How does a small protein hold on to a surface where alanines, glycines and threonines offer little to grip, while nearby arginines, lysines and glutamates need charge partners or water? That is the problem posed by this site of helices and loops on a LysR family transcriptional regulator from Trinickia terrae. The binder is an 86-residue minibinder. All structures and effects on binding here are a model's estimates, presumably reasonable but not measured.

Target sequence: MTSTGCTPTVQLKIKLGPHALIGPGKIALLEAIQATGSISAASRATTMSYRKTRDLLEALNATFNAPVVMATKGGSKYGGTTLTPLGEMLVERYRDIEAASNRAAESALSDLLSSFISQASSD

Starting binder: SSEEERRIERLEEKVSDIQRELARLILAGEVTPEALKRLIRRLRKLRPKAPPKEARRLRRMIRFLKYQLDELYYPGYYKGYYEDDQ

Predicted starting complex, target first:
């Protein structure tokens, strides 16, 4: 996405309760873990310290009182980490809501972008 | 069936190989657009043969790789994306 031709989007933070906030950082971390099979690689890919990565995972586990990651079923053959069914559901539903939100907001976002561009180039 | 289970097992082995290579590239600081595109092509070849659950996982992995590719071309565009400390 380029700055001059950028596609406007909404960033989603889901609040399920006073201590249950799910935002793009936690979801991106889960996605990185699923993609790499490695918490260390995911920490690097998301530019988070290992401590922050651990803290975010602990926060997610506490939110749902259940683990969001687990050792891979073939972990002994390879050694790695993947998402639990809960972790997969969180990513899936978050991205579903995000996509639906952006589709619903498409016209309004286009109006905002046009107004932004007009102000930048007009008198 | 046992045939479907064996196909899933072979799929998982190929996914694990891709995951290992991606992790290696990331940890070594050797991520390039060419490497990411190659991994995306490998994942795309697996999707037509994958059952629905596995196909959804493959889709998410491809999305992650495309995100990493965007970060290489536009570093910092998504920087605030990871600031969620909760």
């Amino acid at each position: 996405m380029t700055s001059t031709g950028c596609t406007p989007t909404v960033q989603l933070k889901i609040k399920l309760g006073p201590h249950a906030l799910i935002g793009p950082g936690k979801i991106a971390l889960l996605e990185a873990i699923q993609a790499t099979g490695s918490i260390s690689a995911a920490s690097r890919a998301t530019t988070m310290s290992y401590r922050k990565t651990r803290d975010l995972l602990e926060a997610l586990n506490a939110t749902f009182n259940a683990p969001v990651v687990m050792a891979t079923k073939g972990g002994s053959k390879y050694g790695g980490t993947t998402l639990t069914p809960l972790g997969e559901m969180l990513v899936e539903r978050y991205r579903d809501i995000e996509a639906a939100s952006n589709r619903a907001a498409e016209s309004a976002l286009s109006d905002l972008l046009s107004s932004f561009i007009s102000q930048a180039s007009s008198d | 069936s046992s045939e479907e289970e064996r196909r899933i097992e072979r799929l998982e082995e190929k996914v694990s190989d891709i995951q290992r290579e991606l992790a290696r590239l990331i940890l070594a600081g050797e991520v390039t657009p060419e490497a990411l595109k190659r991994l995306i092509r490998r994942l795309r070849k697996l999707r037509p043969k994958a059952p629905p659950k596995e196909a959804r996982r493959l889709r998410r992995m491809i999305r992650f790789l495309k995100y990493q590719l965007d970060e290489l071309y536009y570093p910092g565009y998504y920087k605030g994306y990871y600031e969620d400390d909760q």

Each candidate is made by editing the reference, the best binder so far.

The F64→M + D85→L candidate is predicted to bind far more loosely than the starting reference. Binder F64, in helix 3, rests against target A32 and A35, while D85, in the C-terminal tail, only grazes target K52 and L56. The edited binder cannot be placed reliably. Losing a flat ring over small alanines is a plausible cause, but the edits are not separated.

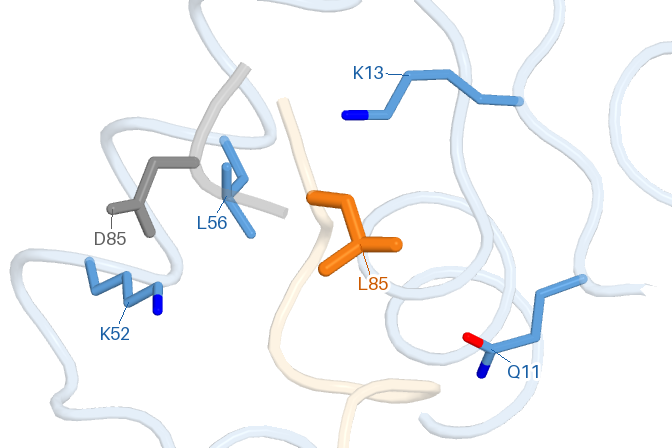
D85→L laid onto the earlier pose, with the old side chain gray, the new one orange, and target Q11, K13, K52 and L56 blue. Dashes in these pictures mark polar contacts in a single prediction; the text follows the consensus of the predictions, so the two can differ.

The model suggests that L27→E + Q86→N improves recognition of the target. In helix 1, L27 lies against target S40 and A41; E27 instead hydrogen-bonds to S40 and the A41 backbone and forms a salt bridge with target R44, polar partners that leucine cannot satisfy. At the binder's end, position 86 trades a backbone hydrogen bond to target K26 for one to the G23 backbone, plus contact with target L21. Binder Y77 also meets target C6. Either edit may be responsible, and both enter the reference.

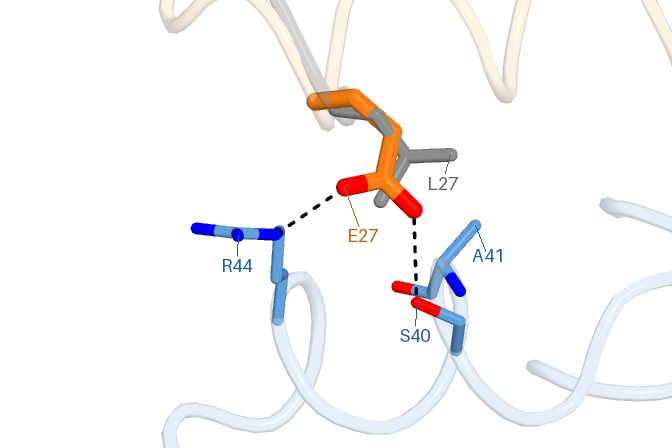
L27→E beside target S40, A41 and R44.

In the prediction, R60→A + D70→R neither helps nor hurts binding. Binder R60, in helix 3, forms salt bridges with target E88 and E92 and touches V91, whereas alanine only brushes target Q34. Position 70 has no lasting partner before or after. The salt bridges look dispensable, and the reference stays.

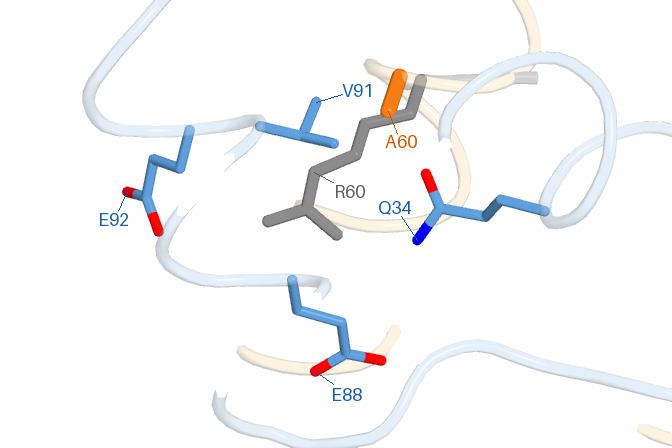
R60→A with target Q34, E88, V91 and E92.

Computed binding after K45→R + Y82→F is about the same. Binder position 45, in helix 2, engages the target in neither form. In the tail, F82 keeps the tyrosine's contacts with target A28 and T46 and adds G25 and M48, so the hydroxyl seems unnecessary in this reference. Neither edit is kept.

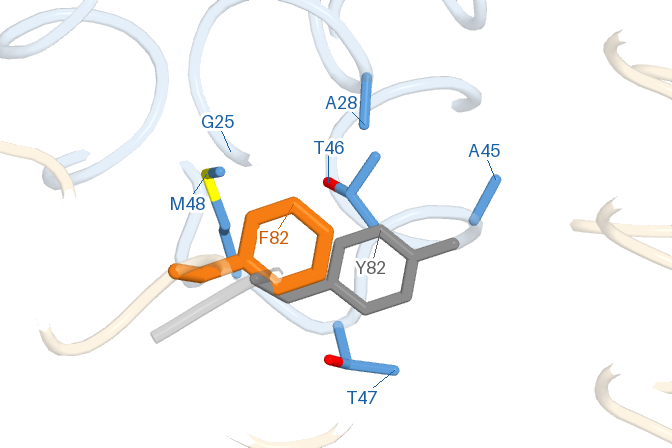
Y82→F among target G25, A28, A45, T46, T47 and M48.

The L22→A candidate is expected to bind about as tightly as the reference. Binder L22, in helix 1, leans on target A35 and T36, which alanine scarcely reaches. Binder F64 now touches T36, and binder R63 pairs with target E98, so other residues may compensate. Leucine stays.

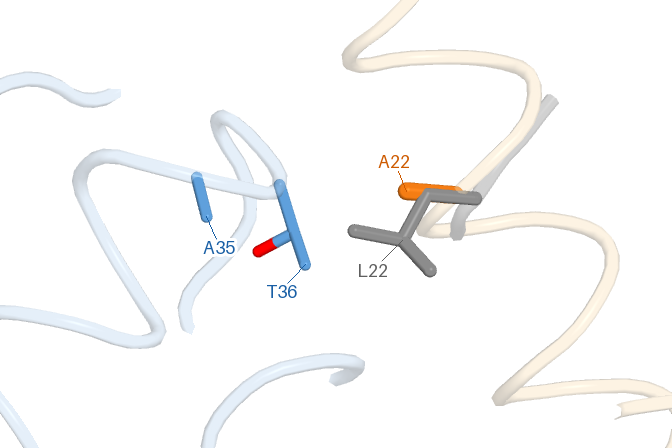
L22→A next to target A35 and T36.

When Y74→I is modeled, the complex is destabilized. Binder Y74, early in the tail, has no persistent target contact, and isoleucine merely skims target G5, so local contacts do not explain the result. Farther along, binder D84 and D85 lose salt bridges to target K13 and K52. The branched side chain may redirect the tail, and the edit is dropped.

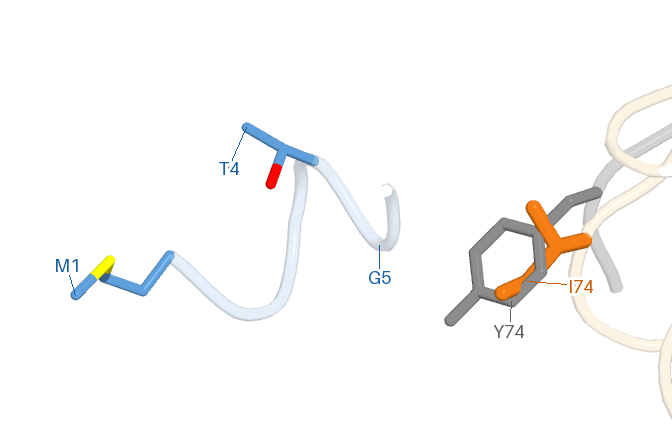
Y74→I near target M1, T4 and G5.

The Q19→E + Y82→P candidate is predicted to be far looser than the reference. In helix 1, Q19 hydrogen-bonds to the backbone of target Q34; glutamate sits against target A35 and T36 but loses that bond, plausibly because it lacks the amide's donor. Proline gives up the ring contacts with target A28 and T46 and hardly reaches G25 and M48. Either loss could be costly, and neither edit is retained.

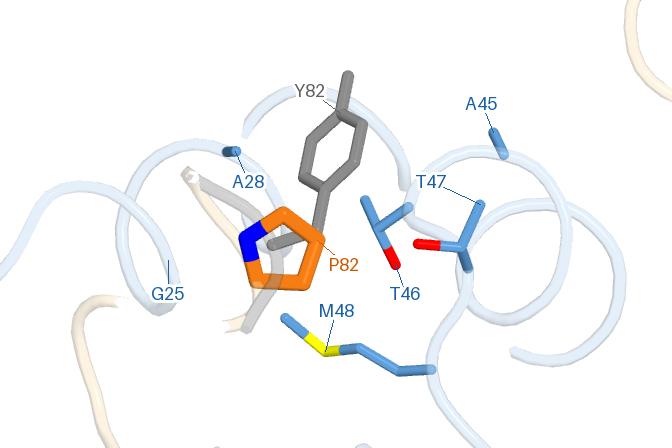
Y82→P with target G25, A28, A45, T46, T47 and M48.

The model suggests that R60→S + Y82→F leaves recognition essentially unchanged. Serine replaces the salt bridges to target E88 and E92 with a hydrogen bond to target Q34, and F82 again covers target G25, A28, T46 and M48. Both substitutions appear tolerated here, but the reference stands.

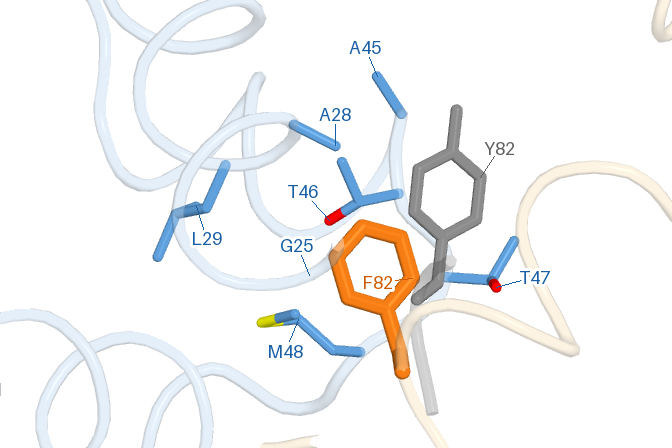
Y82→F with target G25, A28, L29 and A45 through M48.

Evaluated alone, R60→A neither helps nor hurts predicted binding. The salt bridges to target E88 and E92 again give way to a faint touch on Q34, now with no second edit to mask a cost. Such ion pairs may gain little over leaving the charges in water. The reference keeps R60.

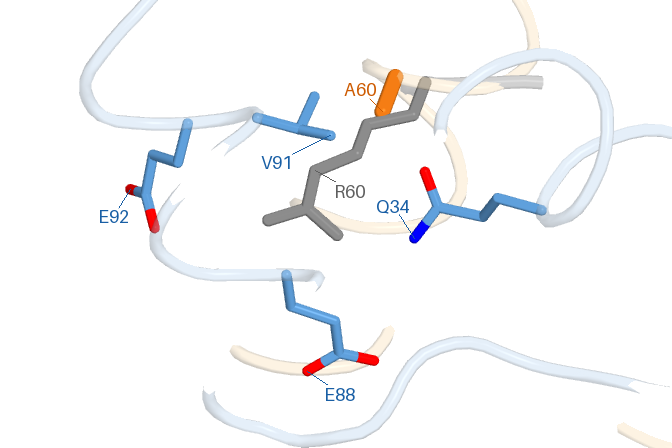
R60→A beside target Q34, E88, V91 and E92.

Modeled binding after S16→N + Q19→F is far weaker. Binder S16 has no regular target partner, while Q19 bonds to the target Q34 backbone and lies against T36. No dependable pose emerges for the candidate, which is discarded. Phenylalanine is bulky and cannot make that bond, which points to position 19, although Q19 has not been edited alone.

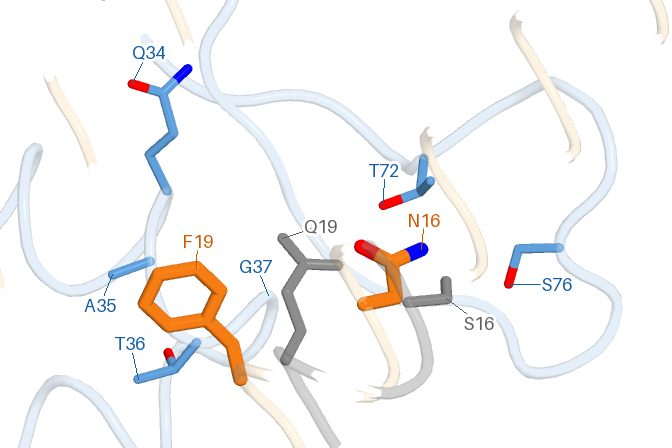
S16→N + Q19→F laid onto the earlier pose, with target Q34 through G37, T72 and S76.

The N86→I candidate is expected to hold the target about as tightly as the reference. Binder N86 touches target L21 and bonds backbone to backbone with G23; isoleucine instead hovers by target D55, L56 and A59. The terminal contacts seem to count for little, hinting that E27 supplied the earlier gain. N86 remains.

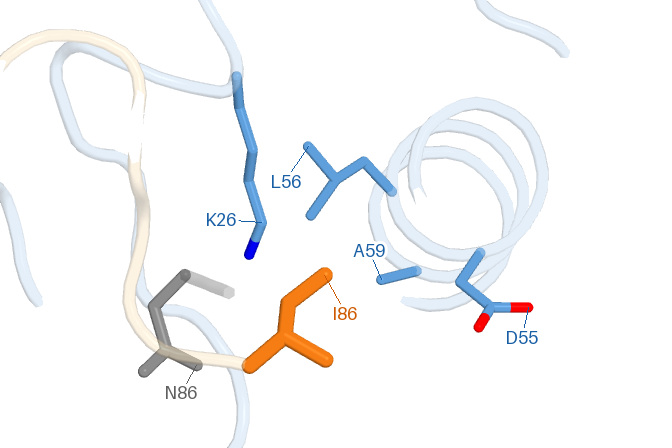
N86→I, with the old binder laid onto the new pose, near target K26, D55, L56 and A59.

When E83→P is modeled, the complex is stabilized. Binder E83 only grazes target K52, whereas P83 hydrogen-bonds to it through the backbone. Binder Y67 gains contact with target R95, and binder Y74 with target C6, while binder Y82 leaves target A28 and T46. Proline restricts backbone rotation and may settle the tail in a more favorable arrangement. P83 joins E27 and N86 in the reference.

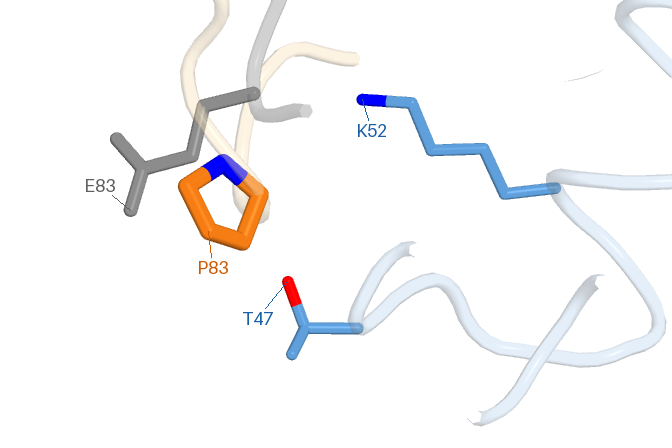
E83→P with target T47 and K52.

On this reference, Y82→F is predicted to loosen binding. Y82 now only brushes target K52, and F82 finds no stable partner. Binder Y78 loses its bond to the target T7 backbone, and binder Y81 comes away from target P24 and G25. An edit tolerated in pairs before P83 now appears to unsettle its neighbors, so tyrosine stays.

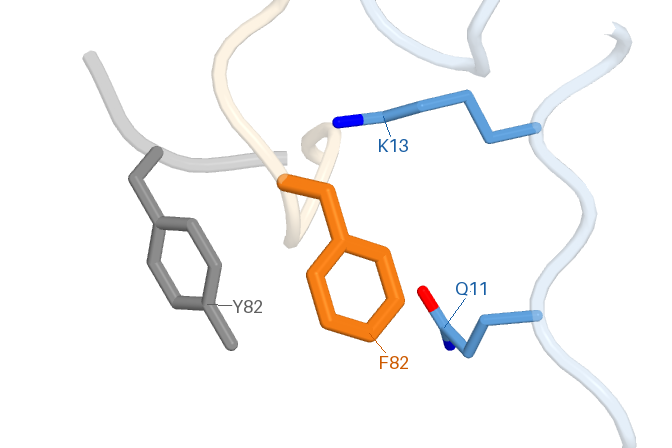
Y82→F, with the old binder laid onto the new pose, near target Q11 and K13.

The model suggests that E71→A + Y82→F hinders recognition. Binder position 71, in helix 3, makes no consistent contact either way. F82 reaches target A28 and T46, but binder Y74 loses target G5 and C6. Since Y82→F alone is unfavorable, E71→A need not be at fault. Neither is kept.

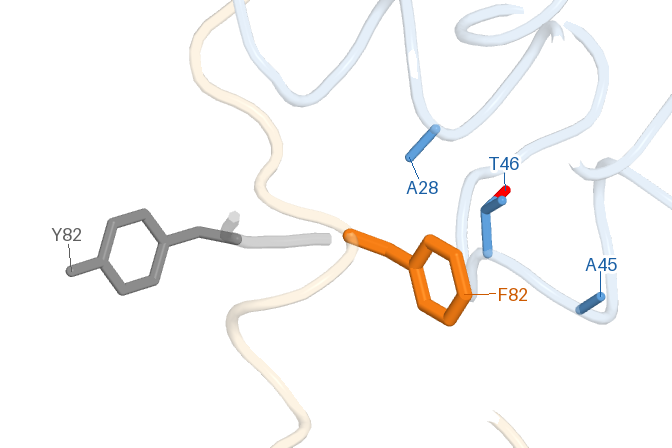
Y82→F, with the old binder laid onto the new pose, beside target A28, A45 and T46.

In the prediction, Y78→L hurts binding severely. Binder Y78 hydrogen-bonds to the target T7 backbone and, through its own backbone, to target Q11. Leucine, which lacks both ring and hydroxyl, holds neither. The binder shifts, and its Y74 and Y77 lose contact with target G5 and C6, respectively. Y78 probably anchors the tail to this target loop, and it is retained.

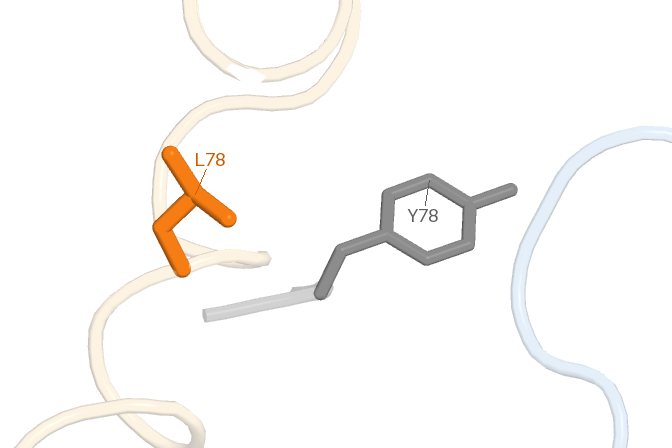
Y78→L, with the old binder laid onto the new pose and no target residue close enough to draw.

Computed binding after Y78→L + Y82→F is weaker. L78 again lacks the bonds to target T7 and Q11, while F82 settles against target P24 and A28. That ring contact may explain why the penalty is smaller than for Y78→L alone. The reference is unchanged.

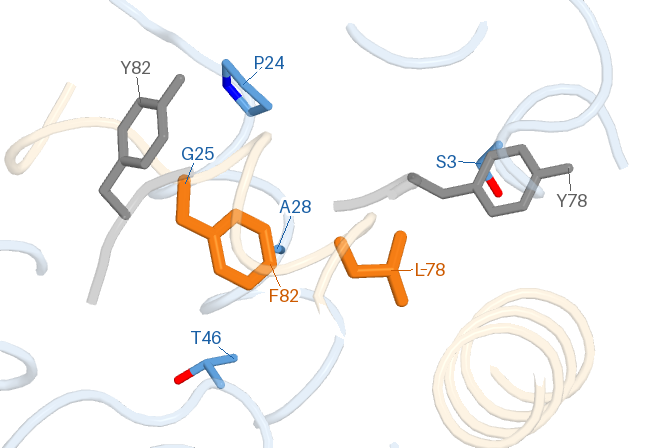
Y78→L + Y82→F, with the old binder laid onto the new pose, near target S3, P24, G25, A28 and T46.

The best design overall carries L27→E + E83→P + Q86→N. It is predicted to bind far better than the start, with a confidently modeled interface.

Final binder: SSEEERRIERLEEKVSDIQRELARLIEAGEVTPEALKRLIRRLRKLRPKAPPKEARRLRRMIRFLKYQLDELYYPGYYKGYYPDDN

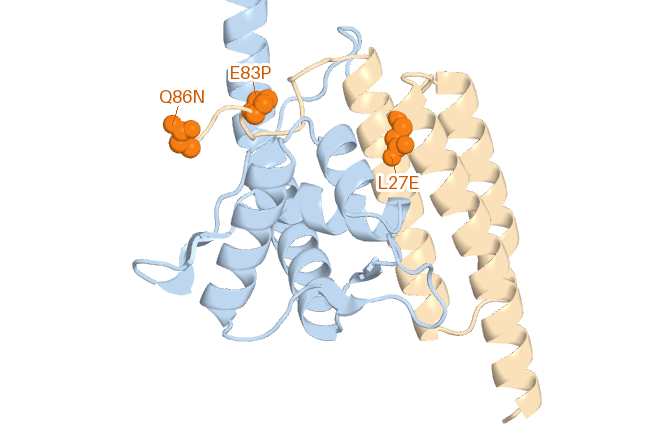
The final complex, with the target pale blue, the binder pale orange and side chains that differ from the start as orange spheres.

The predictions favor a binder that covers the target's small helical residues and hydrogen-bonds to its exposed backbone. In the binder's helices, that means an amide at 19 for the target Q34 backbone, an aromatic ring at 64 over target A32 and A35, and a carboxylate at 27 near target R44, though the final model shows contact there without the salt bridge. All three preferences rest on paired edits. Binder L22 and R60 can each shrink to alanine, and position 86 accepts isoleucine, with little predicted effect.

In the tail, the predictions favor tyrosine at 78 for target T7 and Q11, tyrosine at 74 beside target G5 and C6, and proline at 83 by target K52. Binder Y77 and Y81 also add ring contacts and bonds to the target backbone, but are untested. The changes to avoid are aliphatic replacements at 74 or 78, phenylalanine at 82 once P83 is present and, less certainly, loss of the Q19 amide or the F64 ring.